Nanobody recognition of a halobacterial output domain

An arginine that follows three consecutive aspartates is the most distinctive residue at this site on a halobacterial output domain-containing protein from Halorussus. Nearby, helices and loops present threonines, prolines and a valine. All structures and outcomes here are computational predictions, and none comes from an assay.

Target sequence: MRVSRTALGDDDRISTRIVTAVADAEGIPPTEVTPPLYRVVDPDALNQLFETKWAASEDGPHVSFTYCGYEVTVKGAGDIVVRAADDSDQERVV

Starting nanobody: QVQLVESGGGLVQPGGSLRLSCAASGFTFSDYFMYWVRQAPGKGPEWLSHMSPSGGTAKYTDSVKGRFTISRDNAKNTLYLQMNSLKPDDTAVYYCVAHDIVYPDRKYWGQGTQVTVSS

Computed backbone of the complex, before any changes:
Amino acid sequence: MRVSRTALGDDDRISTRIVTAVADAEGIPPTEVTPPLYRVVDPDALNQLFETKWAASEDGPHVSFTYCGYEVTVKGAGDIVVRAADDSDQERVV
Amino acid sequence: QVQLVESGGGLVQPGGSLRLSCAASGFTFSDYFMYWVRQAPGKGPEWLSHMSPSGGTAKYTDSVKGRFTISRDNAKNTLYLQMNSLKPDDTAVYYCVAHDIVYPDRKYWGQGTQVTVSS
Repeated sequence: MRVSRTALGDDDRISTRIVTAVADAEGIPPTEVTPPLYRVVDPDALNQLFETKWAASEDGPHVSFTYCGYEVTVKGAGDIVVRAADDSDQERVV
Repeated sequence: QVQLVESGGGLVQPGGSLRLSCAASGFTFSDYFMYWVRQAPGKGPEWLSHMSPSGGTAKYTDSVKGRFTISRDNAKNTLYLQMNSLKPDDTAVYYCVAHDIVYPDRKYWGQGTQVTVSS
């Protein structure tokens, strides 16, 4: 299981930071991440949500989704956590 | 209309310096990864350097590390390349490239500026 937090580019859009964090977890350049984020979530909506003053508060938004085989969680003032979503523990079910 | 306009090229002696600029318009500059790419006569394009949208991260190809410095000024919508210790092998057309990794079809090229390093 791989966990990644982004501290780089706090001024970057949340959407850019998500793609960059996934690239780091994959060990590839950010320009090579596929599929594009917009296939999974609305990047403009995420950016708008997490750029408000409310987002930085204790009651701010919490968003989680699967992207490129990772569980991506975004909360608070743009804390991003990336974990391998397909790690291991699912067995074949008959 | 998207525009990327490179400037600052010219003729310089080996060991000299040049500073390239790339003025951007028609898109939100601070959302884009920015790149410098060069193409020497008879060769394919060579990616030299890129910088993250906020300017927090920069990367370089080995042949220019320590000699070239990428920078950006998001308030002026301008990308720069400081080129020091220039060699004849640096002779090429230098292009500015913009790419939004969130919307990856949004990739734009400038028209290029000629750099010639010669005695």

Numbering runs sequentially along each chain, without an antibody scheme. Initially, the binder's Asp31 and Asp100 form salt bridges with the target's Arg13, CDR2 meets the target's Asp11, Asp12 and Thr16, and CDR3 spans the helical surface. Each variant is made from, and compared with, the best design so far, called the incumbent.

1. With S52G and D100M in place, the binder is predicted to underperform the incumbent by far. Its Ser52 in CDR2 only grazes the target's Asp12, while its Asp100 in CDR3 pairs with Arg13. Methionine cannot form that salt bridge, and glycine may loosen the loop, but the variant has no reliable pose and the two effects cannot be separated.

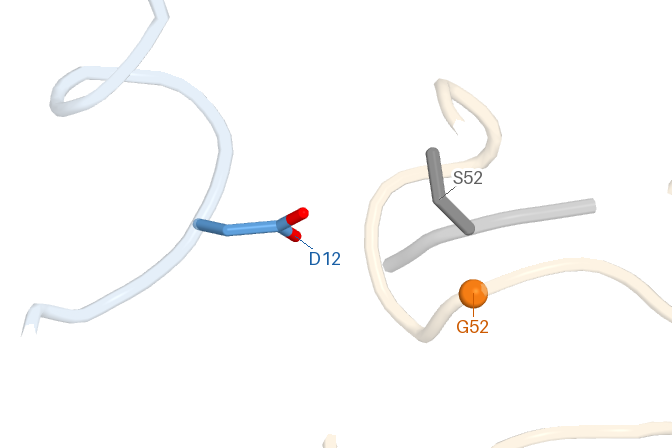
S52G beside the target's Asp12, with the old side chain gray, the new one orange and target residues blue. Here and below, any dashes link polar atoms that lie close in one sampled model; the description keeps to bonds found in a majority of the models.

2. Against the target, the I101Y variant is expected to perform far worse than the incumbent. The binder's Ile101 in CDR3 rests on the target's Thr16, Val19, Pro30 and Thr31. With tyrosine the binding mode becomes uncertain, which suggests that this largely nonpolar patch lacks room for an aromatic ring.

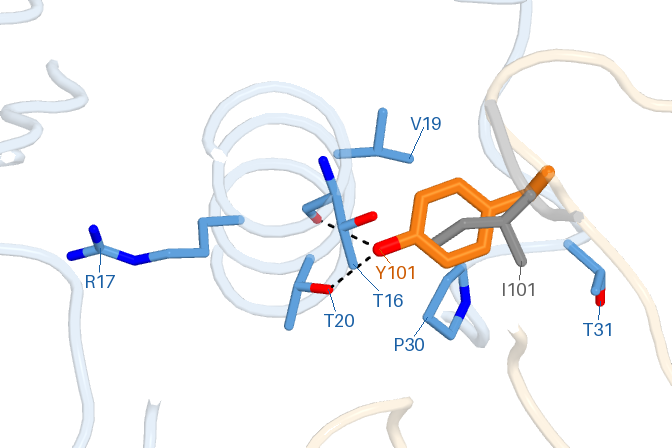
I101Y with the target's Thr16, Val19, Pro30 and Thr31.

3. Predicted binding after S52R and P53N is worse than that of the incumbent. These CDR2 substitutions replace a small serine near the target's Asp12 and a proline lying against Asp12 and Thr16. Arginine could in principle pair with aspartate, but no dependable arrangement emerges. Added bulk or lost rigidity may be responsible.

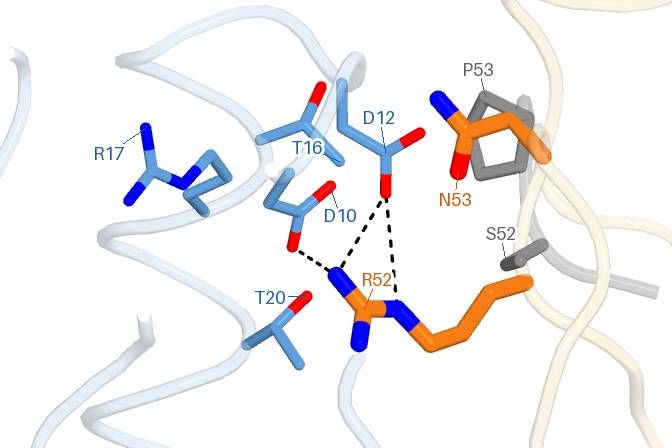
S52R and P53N with the target's Asp12, Thr16 and Arg17.

4. With S52V and D100E in place, the binder is computed to fall far short of the incumbent. Valine removes a hydroxyl near the target's Asp12, and glutamate lengthens the side chain that pairs with Arg13. The pose is unresolved and neither change is isolated, but keeping the negative charge does not suffice in this combination.

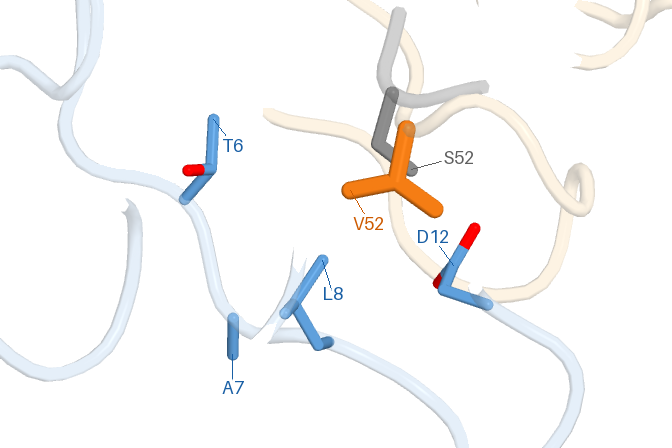
S52V with the target's Leu8 and Asp12.

5. Against the target, the P53W variant is predicted to perform worse than the incumbent. The binder's compact Pro53 fits against the target's Asp12 and Thr16, whereas the tryptophan variant cannot be placed with confidence. The large indole plausibly crowds this surface, and the loop also loses proline's backbone constraint.

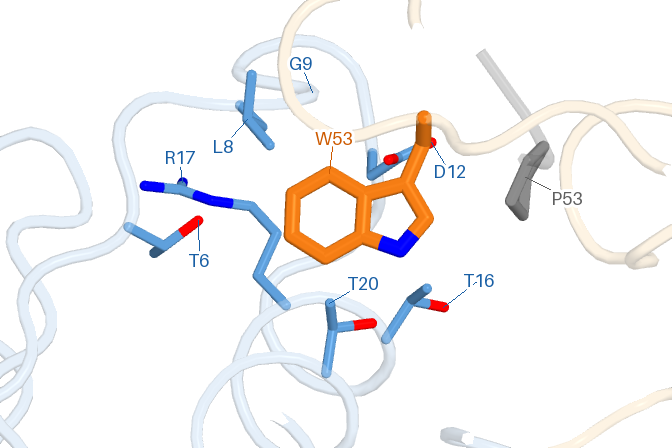
P53W, laid onto the earlier design's pose, with the target's Asp12, Thr16 and Arg17.

6. Modelled binding after T57Q is about on par with that of the incumbent. The binder's Thr57 in CDR2 brushes the target's Leu8, and the longer glutamine brushes Arg5 and Thr20 instead. Trading one marginal contact for others seems to matter little, and the substitution is not kept.

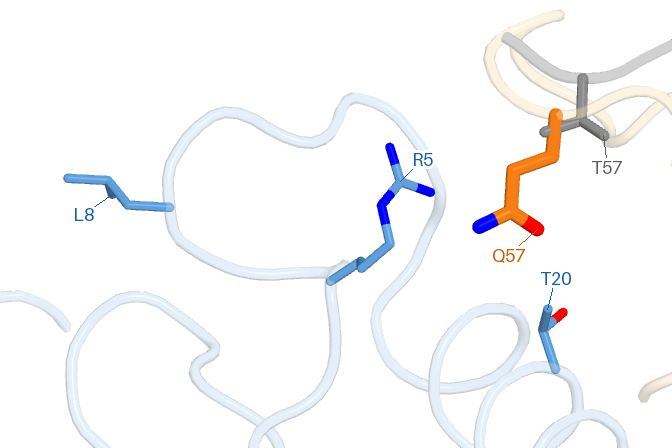
T57Q with the target's Arg5, Leu8 and Thr20.

7. With D31H and V102D in place, the binder is predicted to roughly match the incumbent. In CDR1, His31 keeps contact with the target's Arg13 but replaces the salt bridge with a hydrogen bond. In CDR3, Val102 lies against the target's Ser15, Thr16 and Pro43; aspartate retains Pro43, hydrogen-bonds to Ser15 and forms its own salt bridge with Arg13. The binder's Tyr35 also gains a hydrogen bond to the target's Thr31, and its Pro104 meets Tyr38. Gains and losses may cancel, and the incumbent stays.

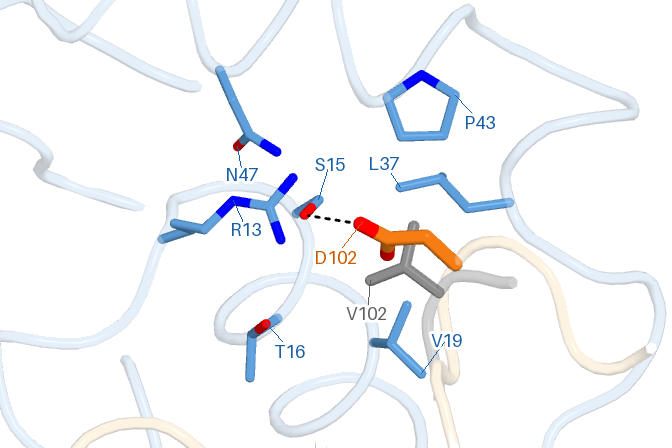
V102D with the target's Arg13, Ser15, Thr16 and Pro43.

8. Against the target, the variant with I101L and Y103F is expected to perform far worse than the incumbent. Leucine moves the side-chain branch point over the target's Val19 and Pro30. The binder's Tyr103 in CDR3 lies against Tyr38, Pro43 and Asp44, and phenylalanine lacks its hydroxyl for hydrogen bonding to Asp44. Either change could explain why no convincing complex forms.

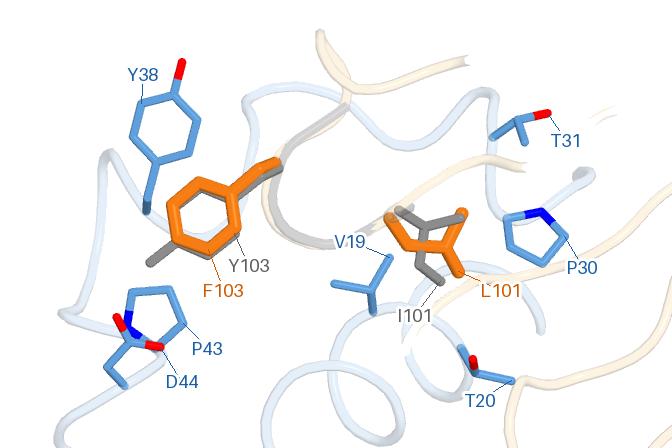
I101L and Y103F with the target's Val19, Pro30, Tyr38, Pro43 and Asp44.

9. Predicted binding after V102Y is far worse than that of the incumbent. Valine's packing against the target's Ser15, Thr16 and Pro43 gives way to an uncertain pose. Since the small, charged aspartate is tolerated here alongside D31H, size is a likelier obstacle than polarity.

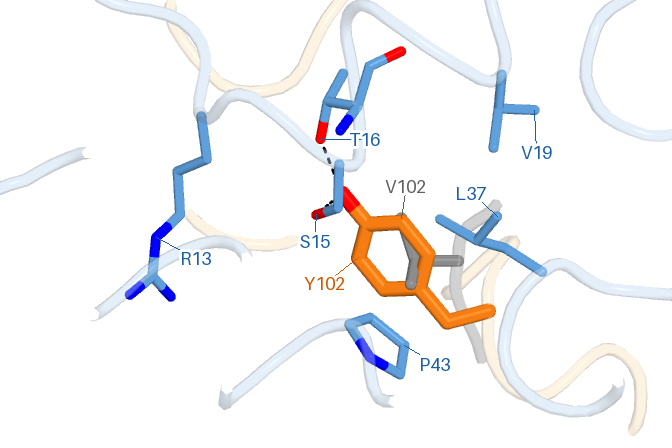
V102Y with the target's Ser15, Thr16 and Pro43.

10. With S54T and I101L in place, the binder is predicted to trail the incumbent by a wide margin. Its Ser54 in CDR2 touches the target's Asp11 and hydrogen-bonds to Asp12, with backbone participation. Threonine's extra methyl could disturb that geometry, or leucine could fit poorly over Val19 and Pro30. No trustworthy pose is available to distinguish these possibilities.

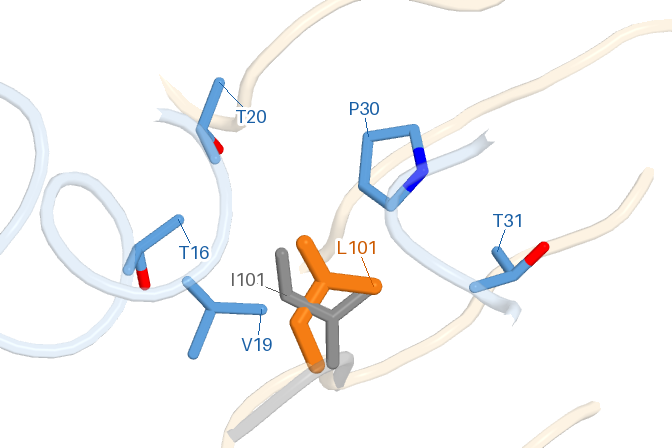
I101L with the target's Thr16, Val19, Pro30 and Thr31.

11. Against the target, the variant with I101L and P104L is computed to perform worse than the incumbent. The binder's Pro104 in CDR3 normally rests on the target's Pro36, but the placement is again unclear. Every variant containing Leu101 has lost ground, which casts suspicion on it, although it is never tested alone.

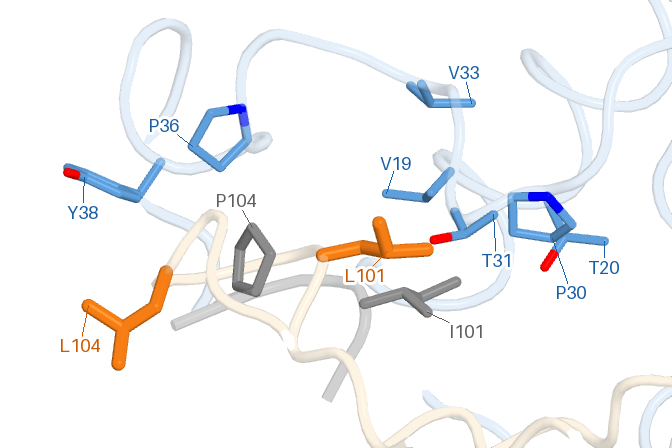
I101L and P104L with the target's Val19, Pro30, Pro36 and Tyr38.

12. Predicted binding after I101V and P104N is better than that of the incumbent. Valine keeps isoleucine's branching next to the backbone and its packing on the target's Val19 and Pro30, while releasing Thr16 and Thr31. Asn104 only skims the target's Pro36 and Tyr38. Elsewhere, the binder's Phe33 gains packing on Thr16, its Ser52 a hydrogen bond to Asp12, and its His99 one to Thr31. Its Asp31 loses the Arg13 salt bridge, and its Pro53 leaves Asp12. The smaller valine may let the loops reseat, but credit belongs to the pair, which is carried forward.

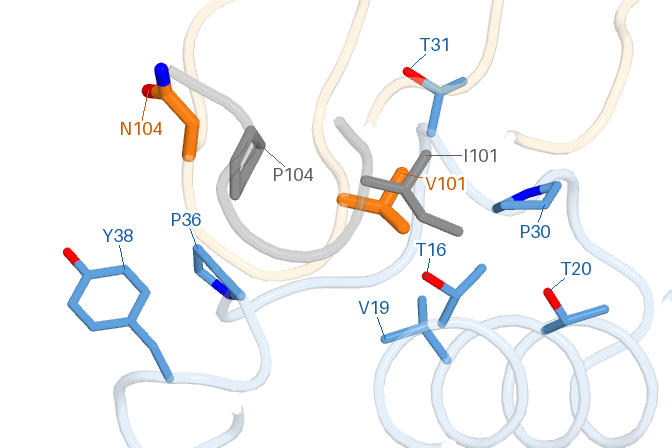
I101V and P104N with the target's Val19, Pro30, Pro36 and Tyr38.

13. With Y103L in place, the binder is expected to underperform the new incumbent. Tyr103 lies against the target's Pro43 and Asp44 and hydrogen-bonds to the latter, whereas leucine packs on Tyr38 instead. The binder's His50 also loses the target's Pro30. Nonpolar bulk apparently cannot replace tyrosine's reach and hydroxyl.

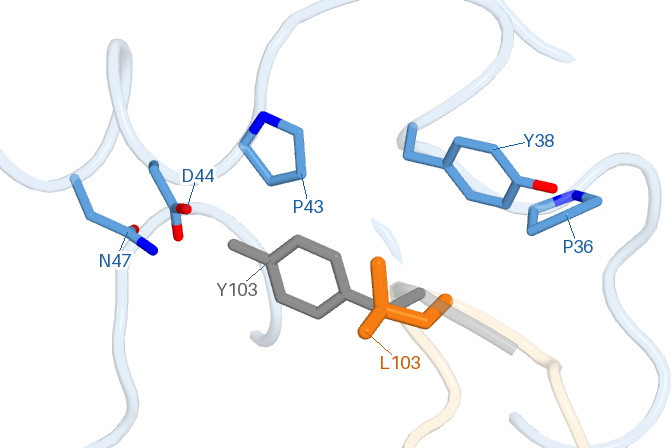
Y103L with the target's Tyr38, Pro43 and Asp44.

14. Against the target, the Y103S variant is predicted to perform worse than the incumbent. Serine has a hydroxyl, but makes only a glancing contact with the target's Tyr38, losing Pro43 and Asp44. The ring probably serves both as a packing surface and as a spacer that delivers the hydroxyl to the carboxylate.

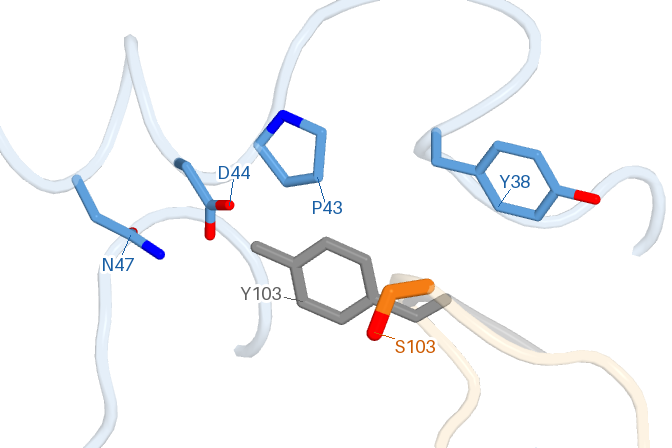
Y103S with the target's Tyr38, Pro43 and Asp44.

15. Modelled binding after Y103E is far worse than that of the incumbent. Glutamate gives up tyrosine's packing and hydrogen bond, and brings a negative charge close to the target's Asp44. Repulsion likely explains why the penalty exceeds that of leucine or serine.

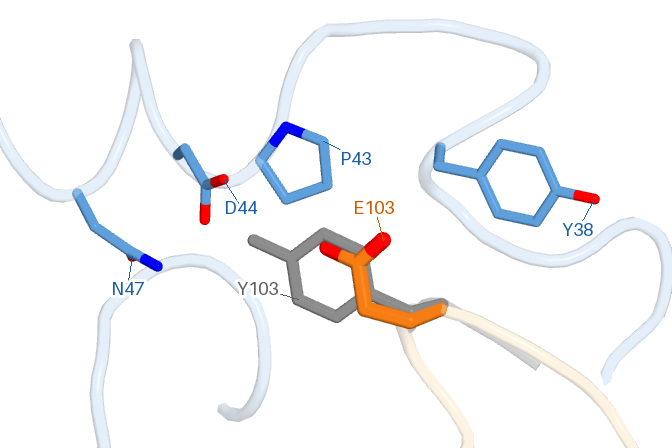
Y103E with the target's Tyr38, Pro43 and Asp44.

16. With N104K in place, the binder is predicted to fall well below the incumbent. Asparagine lightly touches the target's Pro36 and Tyr38, and lysine makes no lasting contact. So little is lost that the contacts do not explain the large drop; an effect on the shape of CDR3 is possible.

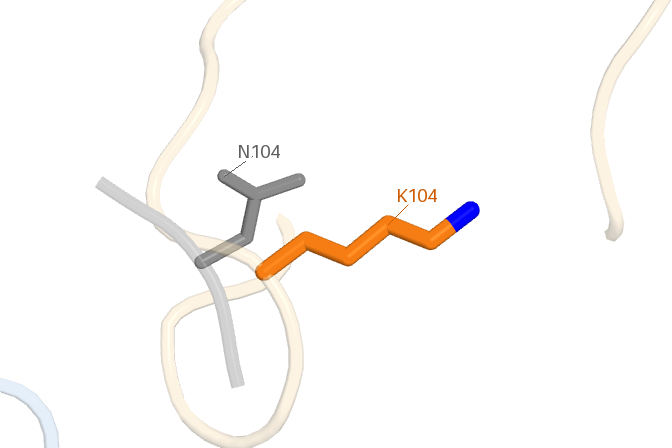
N104K, with no target residue close enough to be drawn.

17. Against the target, the N104T variant is expected to perform better than the incumbent. Threonine retains only a faint contact with the target's Pro36, so direct contacts do not account for the gain. Its short, branched side chain may favor a suitable loop conformation. The substitution is carried forward.

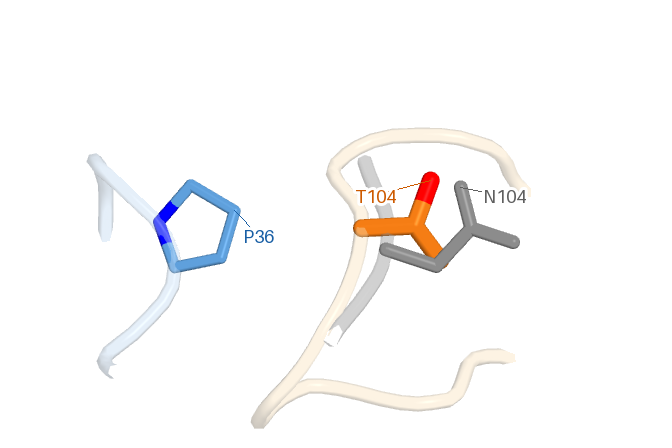
N104T with the target's Pro36.

18. Predicted binding after P53R is far worse than that of the incumbent. Proline packs on the target's Thr16, whereas arginine hydrogen-bonds to the Asp11 backbone and presses against the like-charged Arg13. The binder's Ser52 and Ser54 lose their hydrogen bonds to Asp12. Its Trp47 gains packing on the target's Thr31 and its Val102 on Thr16, but these apparently cannot offset the repulsion and lost bonds.

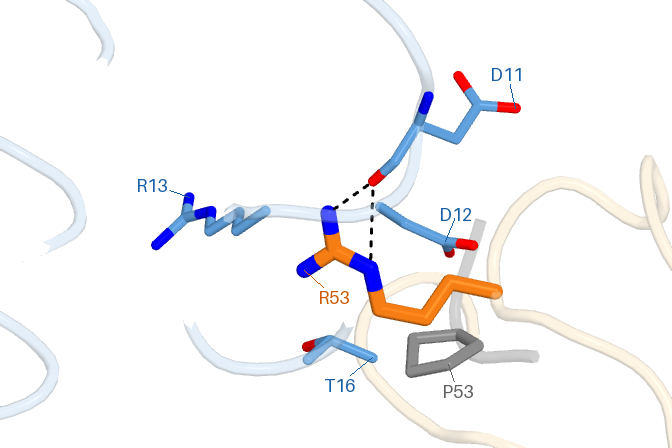
P53R with the target's Asp11, Asp12, Arg13 and Thr16.

The best design overall is variant 17, which differs from the start by I101V and P104T. It is predicted to bind far better than the starting nanobody, with moderate confidence in the modelled interface.

Final nanobody: QVQLVESGGGLVQPGGSLRLSCAASGFTFSDYFMYWVRQAPGKGPEWLSHMSPSGGTAKYTDSVKGRFTISRDNAKNTLYLQMNSLKPDDTAVYYCVAHDVVYTDRKYWGQGTQVTVSS

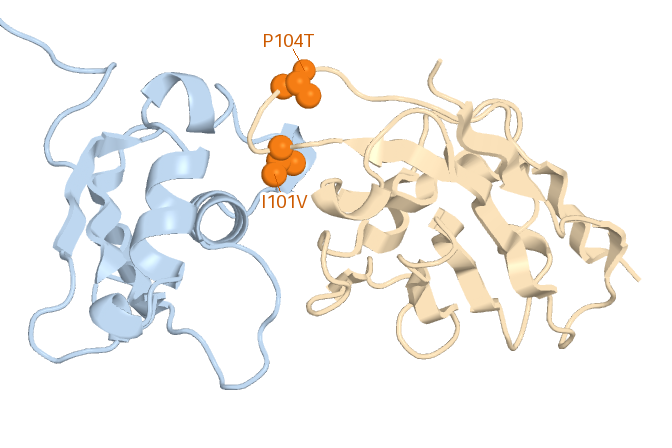
The final complex, with the target pale blue, the binder pale orange and the side chains changed from the start as orange spheres.

The predictions favor compact side chains and well-placed hydrogen bonds. In CDR3, they favor valine at 101 over the target's Val19 and Pro30, and a small residue at 102, where valine packs on Ser15 and Pro43 and makes backbone hydrogen bonds with Leu37 and Tyr38. Position 103 calls for tyrosine, lying against the target's Tyr38 and Pro43 and bonding to Asp44. At 104, threonine is preferred to asparagine or lysine despite little direct contact.

In CDR2, the favored arrangement has serines at 52 and 54 bonding to the target's Asp12, with proline between them on Thr16. The binder's Phe33 and His50 add packing on Pro30, and its Tyr35 and His99 hydrogen-bond to the target's Thr31. The best model has no salt bridge to Arg13. The predictions disfavor large aromatic residues at 53, 101 and 102, and like charges beside the target's Arg13 or Asp44; leucine at 101 remains suspect.